Biochemist: The target is a response regulator receiver domain-containing protein from Flavobacterium.

Target sequence: MVFYADDDGDDLEVFTDIVSGLGRKVMTFSYGDALISQLKNPPPAAGIIFLDINMPLRSGFDILEEIRAAEHWRDLPVVMLSTSDNPDNVKKCMMLGANFYICKSPNFKKLSQSISRALTINWEVFQPSEKEFFCT

Starting minibinder: SKEARWARTQAIYNAVMNGEVENIEESKEEAHNLFVEEKFELHAAEAAARAEYERNGGSPEELERRLREIKEKYREPVPLLKEALRVLIERANA

Predicted structure:
Amino acid sequence: MVFYADDDGDDLEVFTDIVSGLGRKVMTFSYGDALISQLKNPPPAAGIIFLDINMPLRSGFDILEEIRAAEHWRDLPVVMLSTSDNPDNVKKCMMLGANFYICKSPNFKKLSQSISRALTINWEVFQPSEKEFFCT
Amino acid sequence: SKEARWARTQAIYNAVMNGEVENIEESKEEAHNLFVEEKFELHAAEAAARAEYERNGGSPEELERRLREIKEKYREPVPLLKEALRVLIERANA
């Protein structure tokens, strides 16, 4: 199942529309600790996680860091999905162990294509350069 | 422009709710584009407000109030687009 945490309910809805349109099941969370709670209490289990950075209470950085610290979750694909194109944020996500970084696009087709790419990557063999890590 | 997006939002909403849509898939794409454009503008305004707060300081409560004001500024088209999309998606799956 695809998991997505973002405090913006509208972003959760557009993400759900995209992922469901691609024939994948999705569960959304309005804050990061709700996603963590679901990870601790399957079913459903996550096959891939998308995280926004700017969330209340704990940021996407904090949630990513917790996921990577837990041995039984550390191999889960984690894709950052954020409005920020700040290189420091991108580098921080990469250093913390995110698998991919998508900058939210004002173009729906481009946003859909970026998410679709993340859903089709073979994460076991994907070893991106810094350029390949950041999907524009 | 924000005015142009609002006019397009009203047009697609009215067409969908009146059953006057000729191409469901094209209308879904248009409604999604309007939705994503509106959210992008909102997030850009939120990012600018956060950057200003970081430069100039202030209370966390003042930043939260400012962010709420920004969200209200961009609220108007979103409910219409969400309802139009709900109807279009339901029709596409029927």
């Amino acid at each position: 199942m695809v998991f997505y945490a973002d405090d913006d309910g509208d972003d959760l809805e557009v993400f759900t529309d995209i992922v469901s349109g691609l024939g994948r099941k999705v569960m959304t969370f309005s804050y990061g600790d709700a996603l963590i709670s679901q990870l601790k209490n399957p079913p459903p289990a996550a096959g891939i996680i998308f995280l926004d950075i700017n969330m209340p209470l704990r940021s996407g950085f904090d949630i990513l860091e917790e996921i990577r610290a837990a041995e039984h979750w550390r191999d889960l694909p984690v894709v950052m999905l954020s409005t920020s194109d700040n290189p420091d944020n991108v580098k921080k996500c990469m250093m913390l162990g995110a698998n991919f970084y998508i900058c939210k696009s004002p173009n729906f087709k481009k946003l859909s294509q970026s998410i679709s790419r993340a859903l089709t990557i073979n994460w076991e063999v994907f070893q991106p350069s810094e350029k390949e890590f950041f999907c524009t | 422009s924000k005015e142009a997006r609002w006019a397009r939002t009203q047009a697609i909403y009215n067409a969908v709710m009146n059953g006057e849509v000729e191409n469901i898939e094209e209308s879904k794409e248009e409604a999604h584009n309007l939705f994503v454009e509106e959210k992008f503008e909102l997030h850009a305004a939120e990012a600018a407000a956060r950057a200003e707060y970081e430069r100039n300081g202030g209370s966390p409560e003042e930043l939260e109030r400012r962010l709420r004001e920004i969200k209200e500024k961009y609220r108007e088209p979103v409910p219409l687009l969400k309802e139009a999309l709900r109807v279009l998606i339901e029709r596409a799956n029927a």

All structures and binding outcomes here are computed predictions, not laboratory measurements.

How does predicted affinity change with the binder substitutions Lys28Leu and Phe35Tyr?

Structural biologist: It rises sharply. Both sit on binder helix 2. Tyr35 keeps phenylalanine's packing against target Asp10 and Val14, and its hydroxyl adds hydrogen bonds to Asp11 and the backbones of Asp10 and Asp11. Leu28 rests against target Phe108, whereas lysine had no lasting contact. The binder also shifts: its Glu29 gains backbone hydrogen bonds to target Phe108 and Lys109, its His32 leaves target Asp17, and its Asn33 loses a bond to Phe108. Either substitution could drive the gain. This design becomes the template, the best so far, on which trials build.

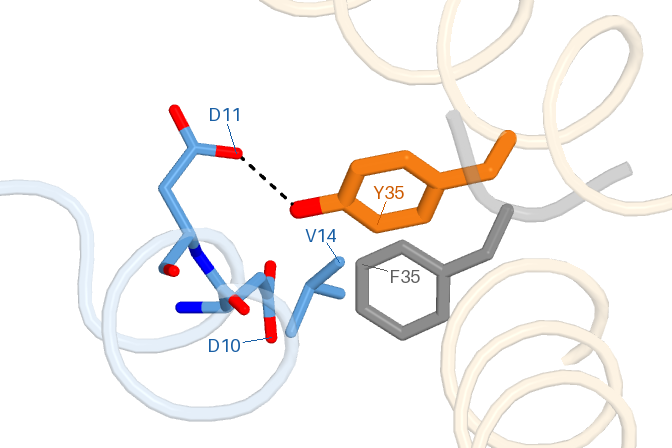
Phe35Tyr beside target Asp10, Asp11 and Val14, with the old side chain gray, the new one orange and target residues blue. The close-ups each come from a single predicted structure, whose polar contacts are dashed; the text goes by what most predictions agree on, which may be fewer bonds.

Biochemist: How do Glu29Lys and Tyr35Leu look for binding?

Structural biologist: Very poor: predicted binding deteriorates greatly, and the binder cannot be placed reliably. Leucine lacks the hydroxyl that bonds to target Asp10 and Asp11, and lysine brings positive charge near target Lys109. Either could be responsible.

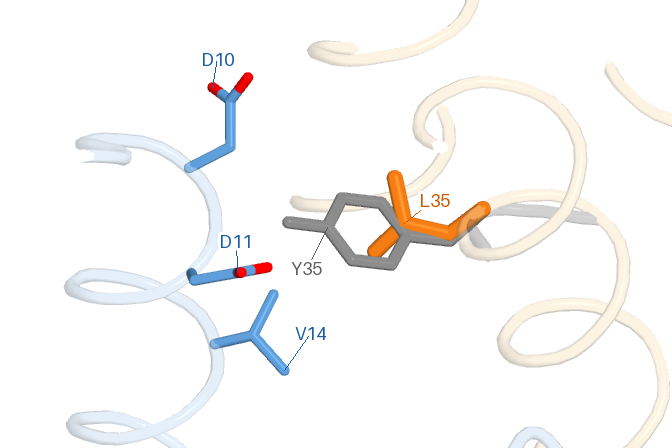
Tyr35Leu overlaid on the template's pose, near target Asp10, Asp11 and Val14.

Biochemist: How would His43Arg and Asn93Thr change engagement with the target?

Structural biologist: They leave modelled engagement about the same. On helix 2, arginine turns histidine's hydrogen bond with target Asp8 into a salt bridge. On helix 3, threonine still touches target Gly21 but loses asparagine's hydrogen bond to its backbone. The effects may cancel, or both may be small. Neither substitution is kept.

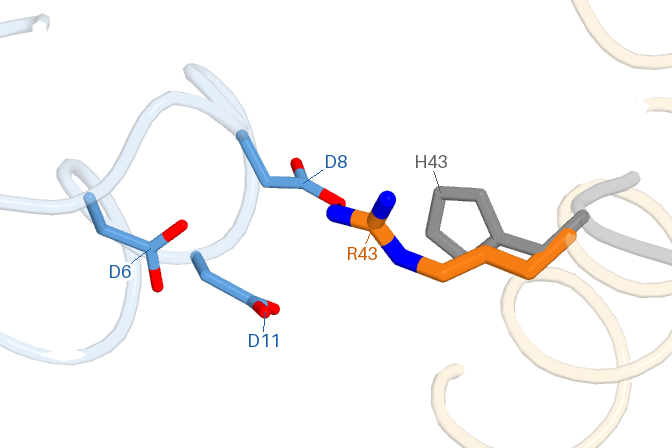
His43Arg with target Asp6, Asp8 and Asp11.

Biochemist: With Arg86Lys and Asn93Ser, would the complex be more or less stable?

Structural biologist: About equally stable, by prediction. On helix 3, lysine lies against target Asp17 as arginine did, and serine retains asparagine's packing and backbone hydrogen bond with target Gly21. Similar chemistry seems to do the same job, and the template stays.

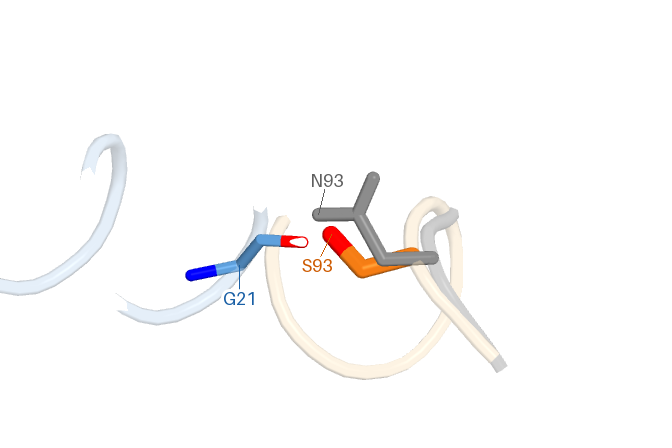
Asn93Ser next to target Gly21.

Biochemist: What happens to predicted affinity with Tyr35Leu and Asn93Arg?

Structural biologist: It falls steeply, and no dependable binding arrangement emerges. Leucine cannot supply tyrosine's hydrogen bonds to target Asp10 and Asp11, while arginine is much bulkier than the asparagine beside target Gly21. Tyr35Leu recurs here, making it the likelier cause, though it is not tested alone.

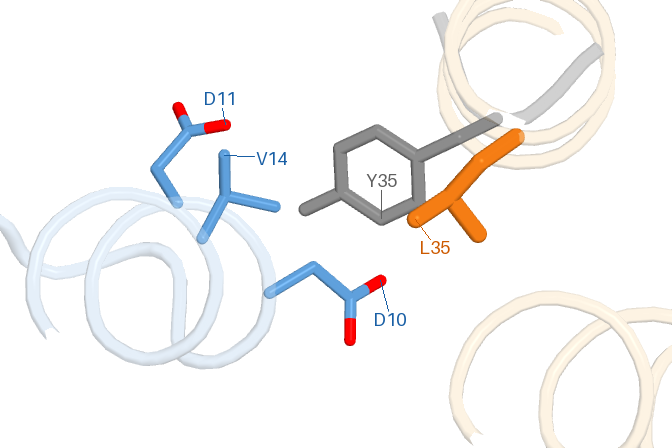
Tyr35Leu with target Asp10, Asp11 and Val14.

Biochemist: How does binding look with Leu28Phe and Lys39His?

Structural biologist: Much worse in the prediction, with the binder's position uncertain. The template's Lys39, on helix 2, forms salt bridges with target Asp8 and Asp10, which a shorter, mostly neutral histidine is unlikely to preserve. Phenylalanine might also fit less well than leucine against target Phe108.

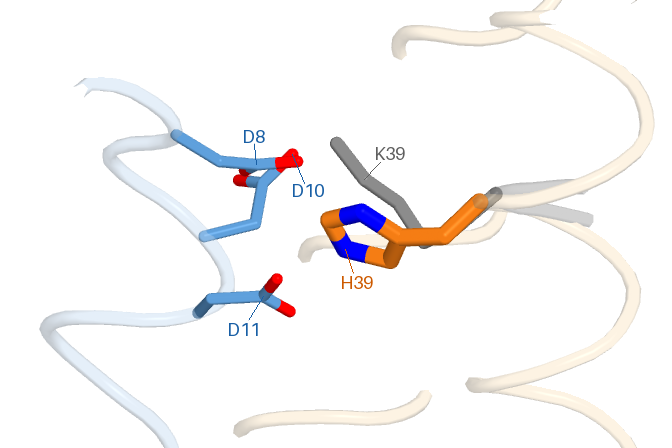
Lys39His overlaid on the template's pose, near target Asp8, Asp10 and Asp11.

Biochemist: What would His43Arg and Pro79Met do to engagement?

Structural biologist: They strengthen predicted engagement, and both enter the template. Where histidine hydrogen-bonded to target Asp8, arginine forms salt bridges with Asp8 and Asp11, so its long, positive side chain seems suited to this acidic patch. At binder position 79, on helix 3, neither proline nor methionine makes steady target contact. Yet His43Arg brought no gain alongside Asn93Thr, so keeping Asn93 or relieving the helix of a proline may also matter.

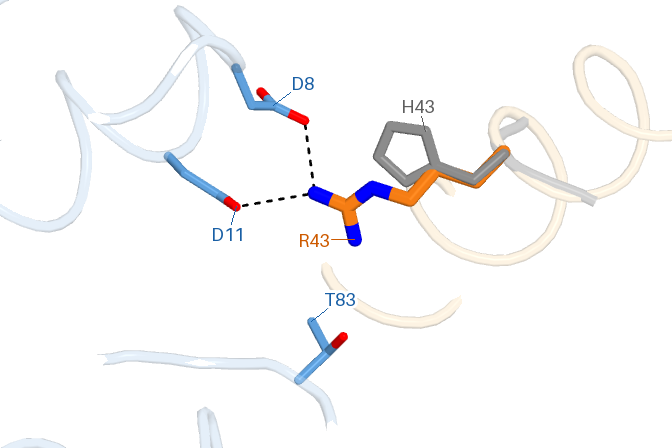
His43Arg with target Asp8, Asp11 and Thr83.

Biochemist: Would Glu29Asp and Lys39Asn make the complex more or less stable?

Structural biologist: Far less stable, as modelled, with no trustworthy placement. Binder Glu29 lies against target Asn107 and Phe108 and bonds to the backbones of Phe108 and Lys109; aspartate keeps the charge but may not reach. Asparagine, meanwhile, removes the positive charge facing target Asp8 and Asp10.

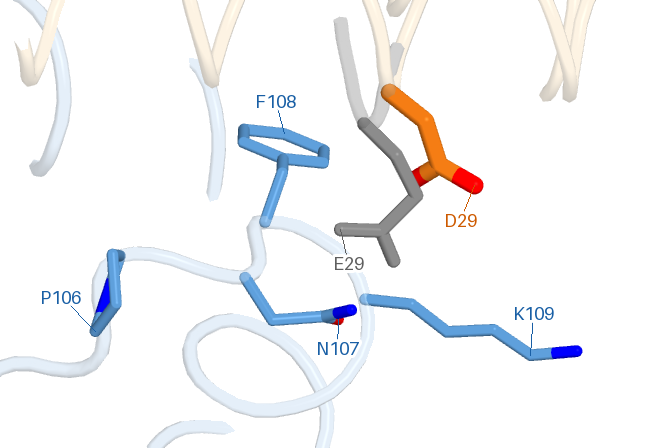
Glu29Asp with target Pro106, Asn107, Phe108 and Lys109.

Biochemist: Describe the change in predicted affinity from Leu28Gln and Arg86Met.

Structural biologist: It drops a long way. Gln28 still touches target Phe108 and Met86 still touches target Asp17, but the chemistry looks less suitable: a polar amide meets an aromatic ring, and an acid loses its positive neighbour. Elsewhere, binder Tyr35 loses its contacts with target Val14 and the Asp10 backbone, and binder Arg43 loses its bridge to target Asp11. A new salt bridge from binder Glu25 to target Lys109, and packing of binder Leu85 against target Phe108, apparently do not compensate.

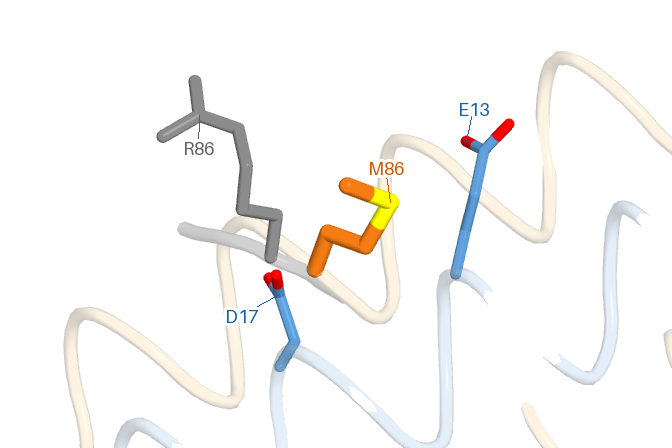
Arg86Met with target Glu13 and Asp17.

Biochemist: What is the outlook for binding with His32Val and Lys39Asn?

Structural biologist: Poor: computed binding deteriorates severely, leaving the new contacts unresolved. His32, on binder helix 2, nestles against target Pro106 and Phe108 and hydrogen-bonds to the Pro106 backbone, which valine's side chain cannot do. Asparagine again gives up the salt bridges to target Asp8 and Asp10, so the cost of His32Val itself is unclear.

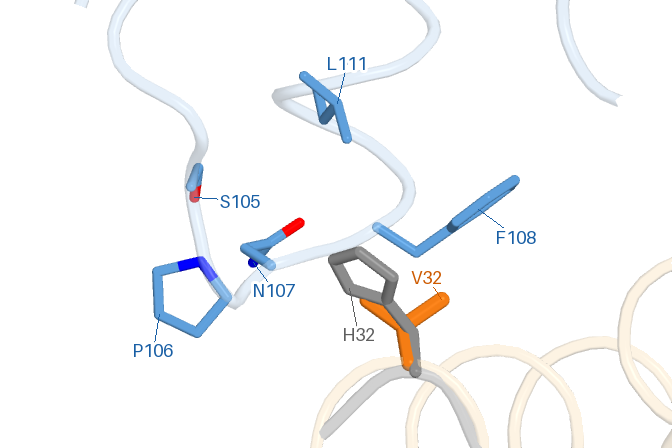
His32Val overlaid on the template's pose, near target Pro106, Asn107 and Phe108.

Biochemist: How would Lys39Leu and Leu85Lys alter engagement?

Structural biologist: They greatly weaken predicted engagement. Leu39 touches target Asp10 but cannot form lysine's salt bridges. On helix 3, Leu85 only grazed target Val14, whereas Lys85 pairs with target Glu13 and Asp17. The binder moves, gaining contacts with target Asp10, Val14 and Asp17, while its Leu28 and Glu29 come away from target Phe108. The new salt bridges seem a poor exchange for the original anchors.

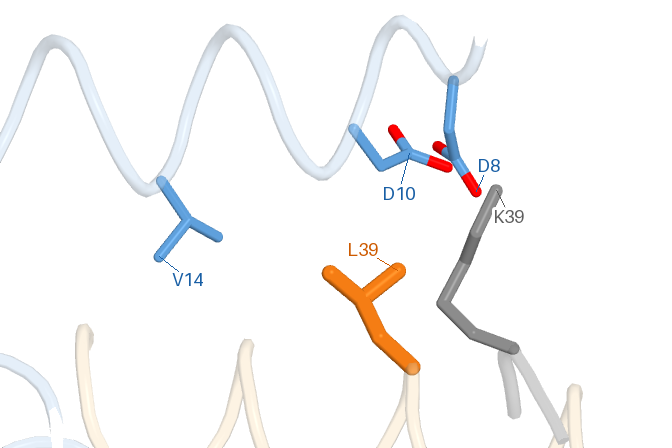
Lys39Leu with target Asp8, Asp10 and Val14.

Biochemist: If Lys39Asn and Arg43Lys went in, would the complex gain or lose stability?

Structural biologist: It is predicted to be much less stable, with no clear docking arrangement. In the template, these positions bridge to target Asp8, Asp10 and Asp11. Lysine keeps the charge at 43, though without arginine's broad hydrogen-bonding group, while asparagine removes it at 39. I suspect the recurring Lys39Asn, but this trial cannot separate them.

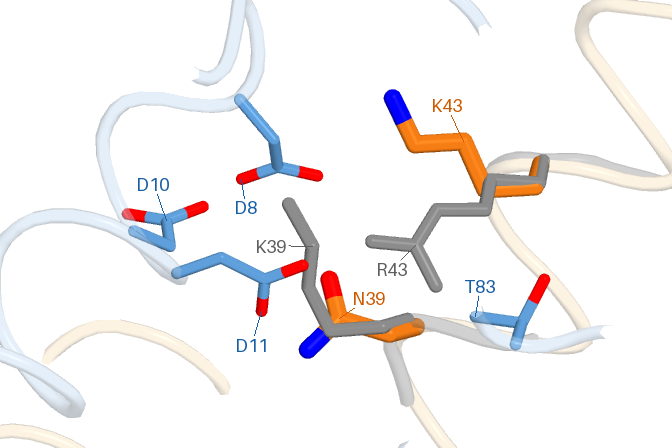
Arg43Lys and Lys39Asn overlaid on the template's pose, near target Asp8, Asp10, Asp11 and Thr83.

Biochemist: How does predicted affinity respond to His32Lys and Tyr35Leu?

Structural biologist: It falls heavily, and the binder's placement is unreliable. Flexible lysine may not reproduce histidine's fit against target Pro106 and Phe108. Leucine again removes the ring and hydroxyl that meet target Asp10, Asp11 and Val14, adding to the case for tyrosine.

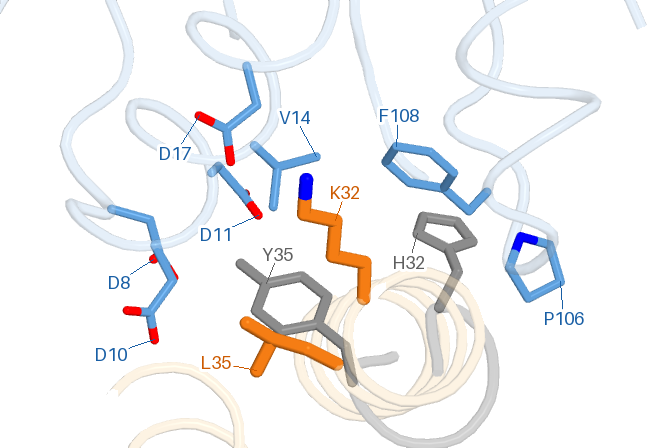
His32Lys and Tyr35Leu with target Asp10, Asp11, Val14, Pro106 and Phe108.

Biochemist: How do Val36Arg and Leu85Ile look for binding?

Structural biologist: Expected binding is far poorer, with no convincing bound structure. Val36, on binder helix 2, sits against target Pro106, where a long, charged arginine may not fit. Isoleucine seems a milder change, replacing a leucine that just brushes target Val14, but it cannot be ruled out.

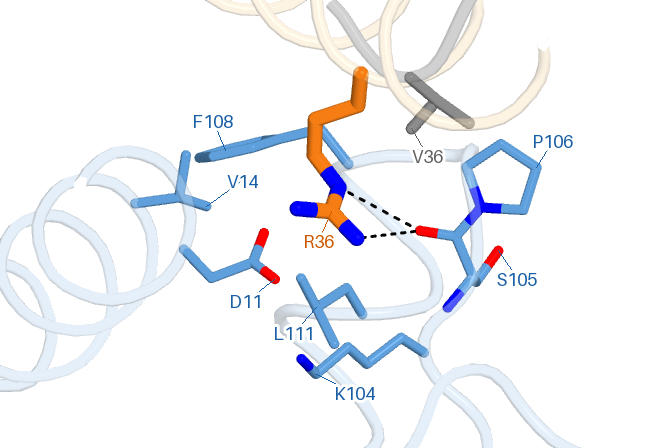
Val36Arg with target Val14, Lys104, Pro106 and Phe108.

Biochemist: How would Lys39Arg and Leu85Phe affect engagement?

Structural biologist: They weaken modelled engagement drastically, and there are no reliable new contacts to explain why. Arginine keeps lysine's charge but may have an unsuitable shape for bridging target Asp8 and Asp10. Alternatively, phenylalanine may crowd the space leucine occupied near target Val14.

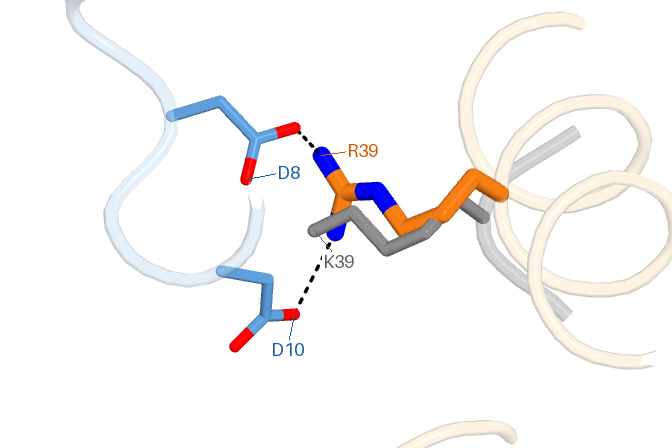
Lys39Arg with target Asp8 and Asp10.

Biochemist: Would the complex be more or less stable with Arg43Tyr and Ile89Met?

Structural biologist: Less stable, by prediction. Tyrosine offers a hydrogen bond to target Asp8 in place of arginine's salt bridges to Asp8 and Asp11. On helix 3, methionine retains isoleucine's contacts with target Asp17, Ile18 and Phe108. Binder Lys39 also stops packing against target Asp10, and binder Asn93 loses its bond to target Gly21. The lost charge is a plausible cause, though methionine may contribute. The template stays.

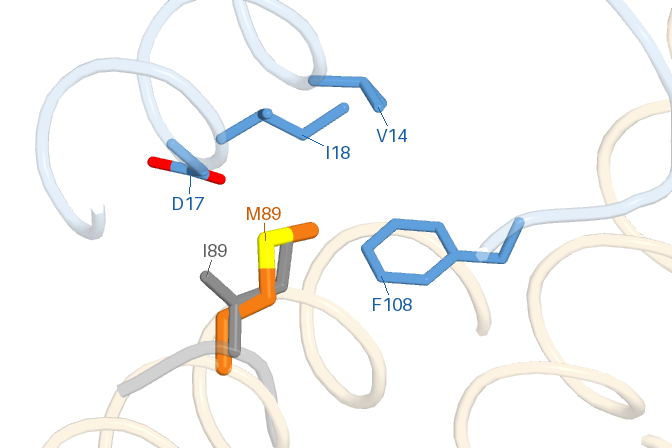
Ile89Met with target Val14, Asp17, Ile18 and Phe108.

Biochemist: Which design is best overall?

Structural biologist: The template carrying Lys28Leu, Phe35Tyr, His43Arg and Pro79Met. It is predicted to bind far better than the starting design, with a confidently modelled interface.

Its sequence: SKEARWARTQAIYNAVMNGEVENIEESLEEAHNLYVEEKFELRAAEAAARAEYERNGGSPEELERRLREIKEKYREPVMLLKEALRVLIERANA

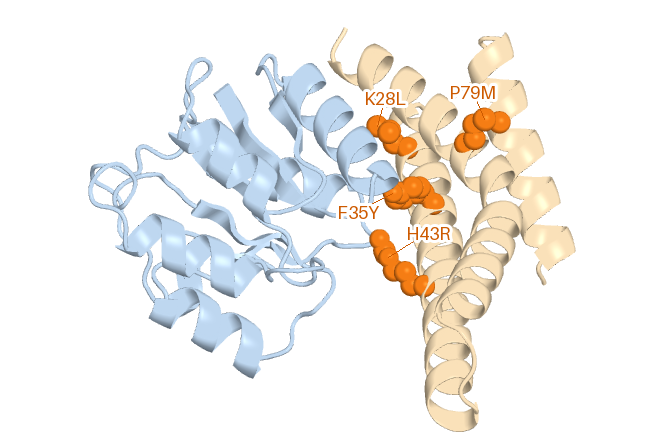
The whole final complex, with the target pale blue, the binder pale orange and side chains that differ from the start as orange spheres.

Biochemist: What does this target want from a binder?

Structural biologist: The predictions favor a helix 2 that spans an acidic patch and a hydrophobic one. Facing target Asp8, Asp10 and Asp11, they favor binder Tyr35 for packing and hydrogen bonds, with Lys39 and Arg43 for salt bridges. Around target Pro106 and Phe108, they favor nonpolar Leu28 and Val36 on the binder, with its Glu29 and His32 reaching the target backbone.

On binder helix 3, Lys82 pairs with target Asp10 and Glu13, and binder Ile89 covers target Ile18 and Phe108. Binder positions 86 and 93 appear to tolerate lysine and serine, which preserve positive charge and hydrogen bonding respectively.

Because substitutions come in pairs, these individual preferences are inferences. The predictions argue most consistently against leucine at 35 and against replacing Lys39: even arginine there fares badly alongside Leu85Phe. More tentatively, they disfavor a bulky, charged residue at 36, losing positive charge at 43 or 86, and gaining salt bridges elsewhere at the expense of either patch.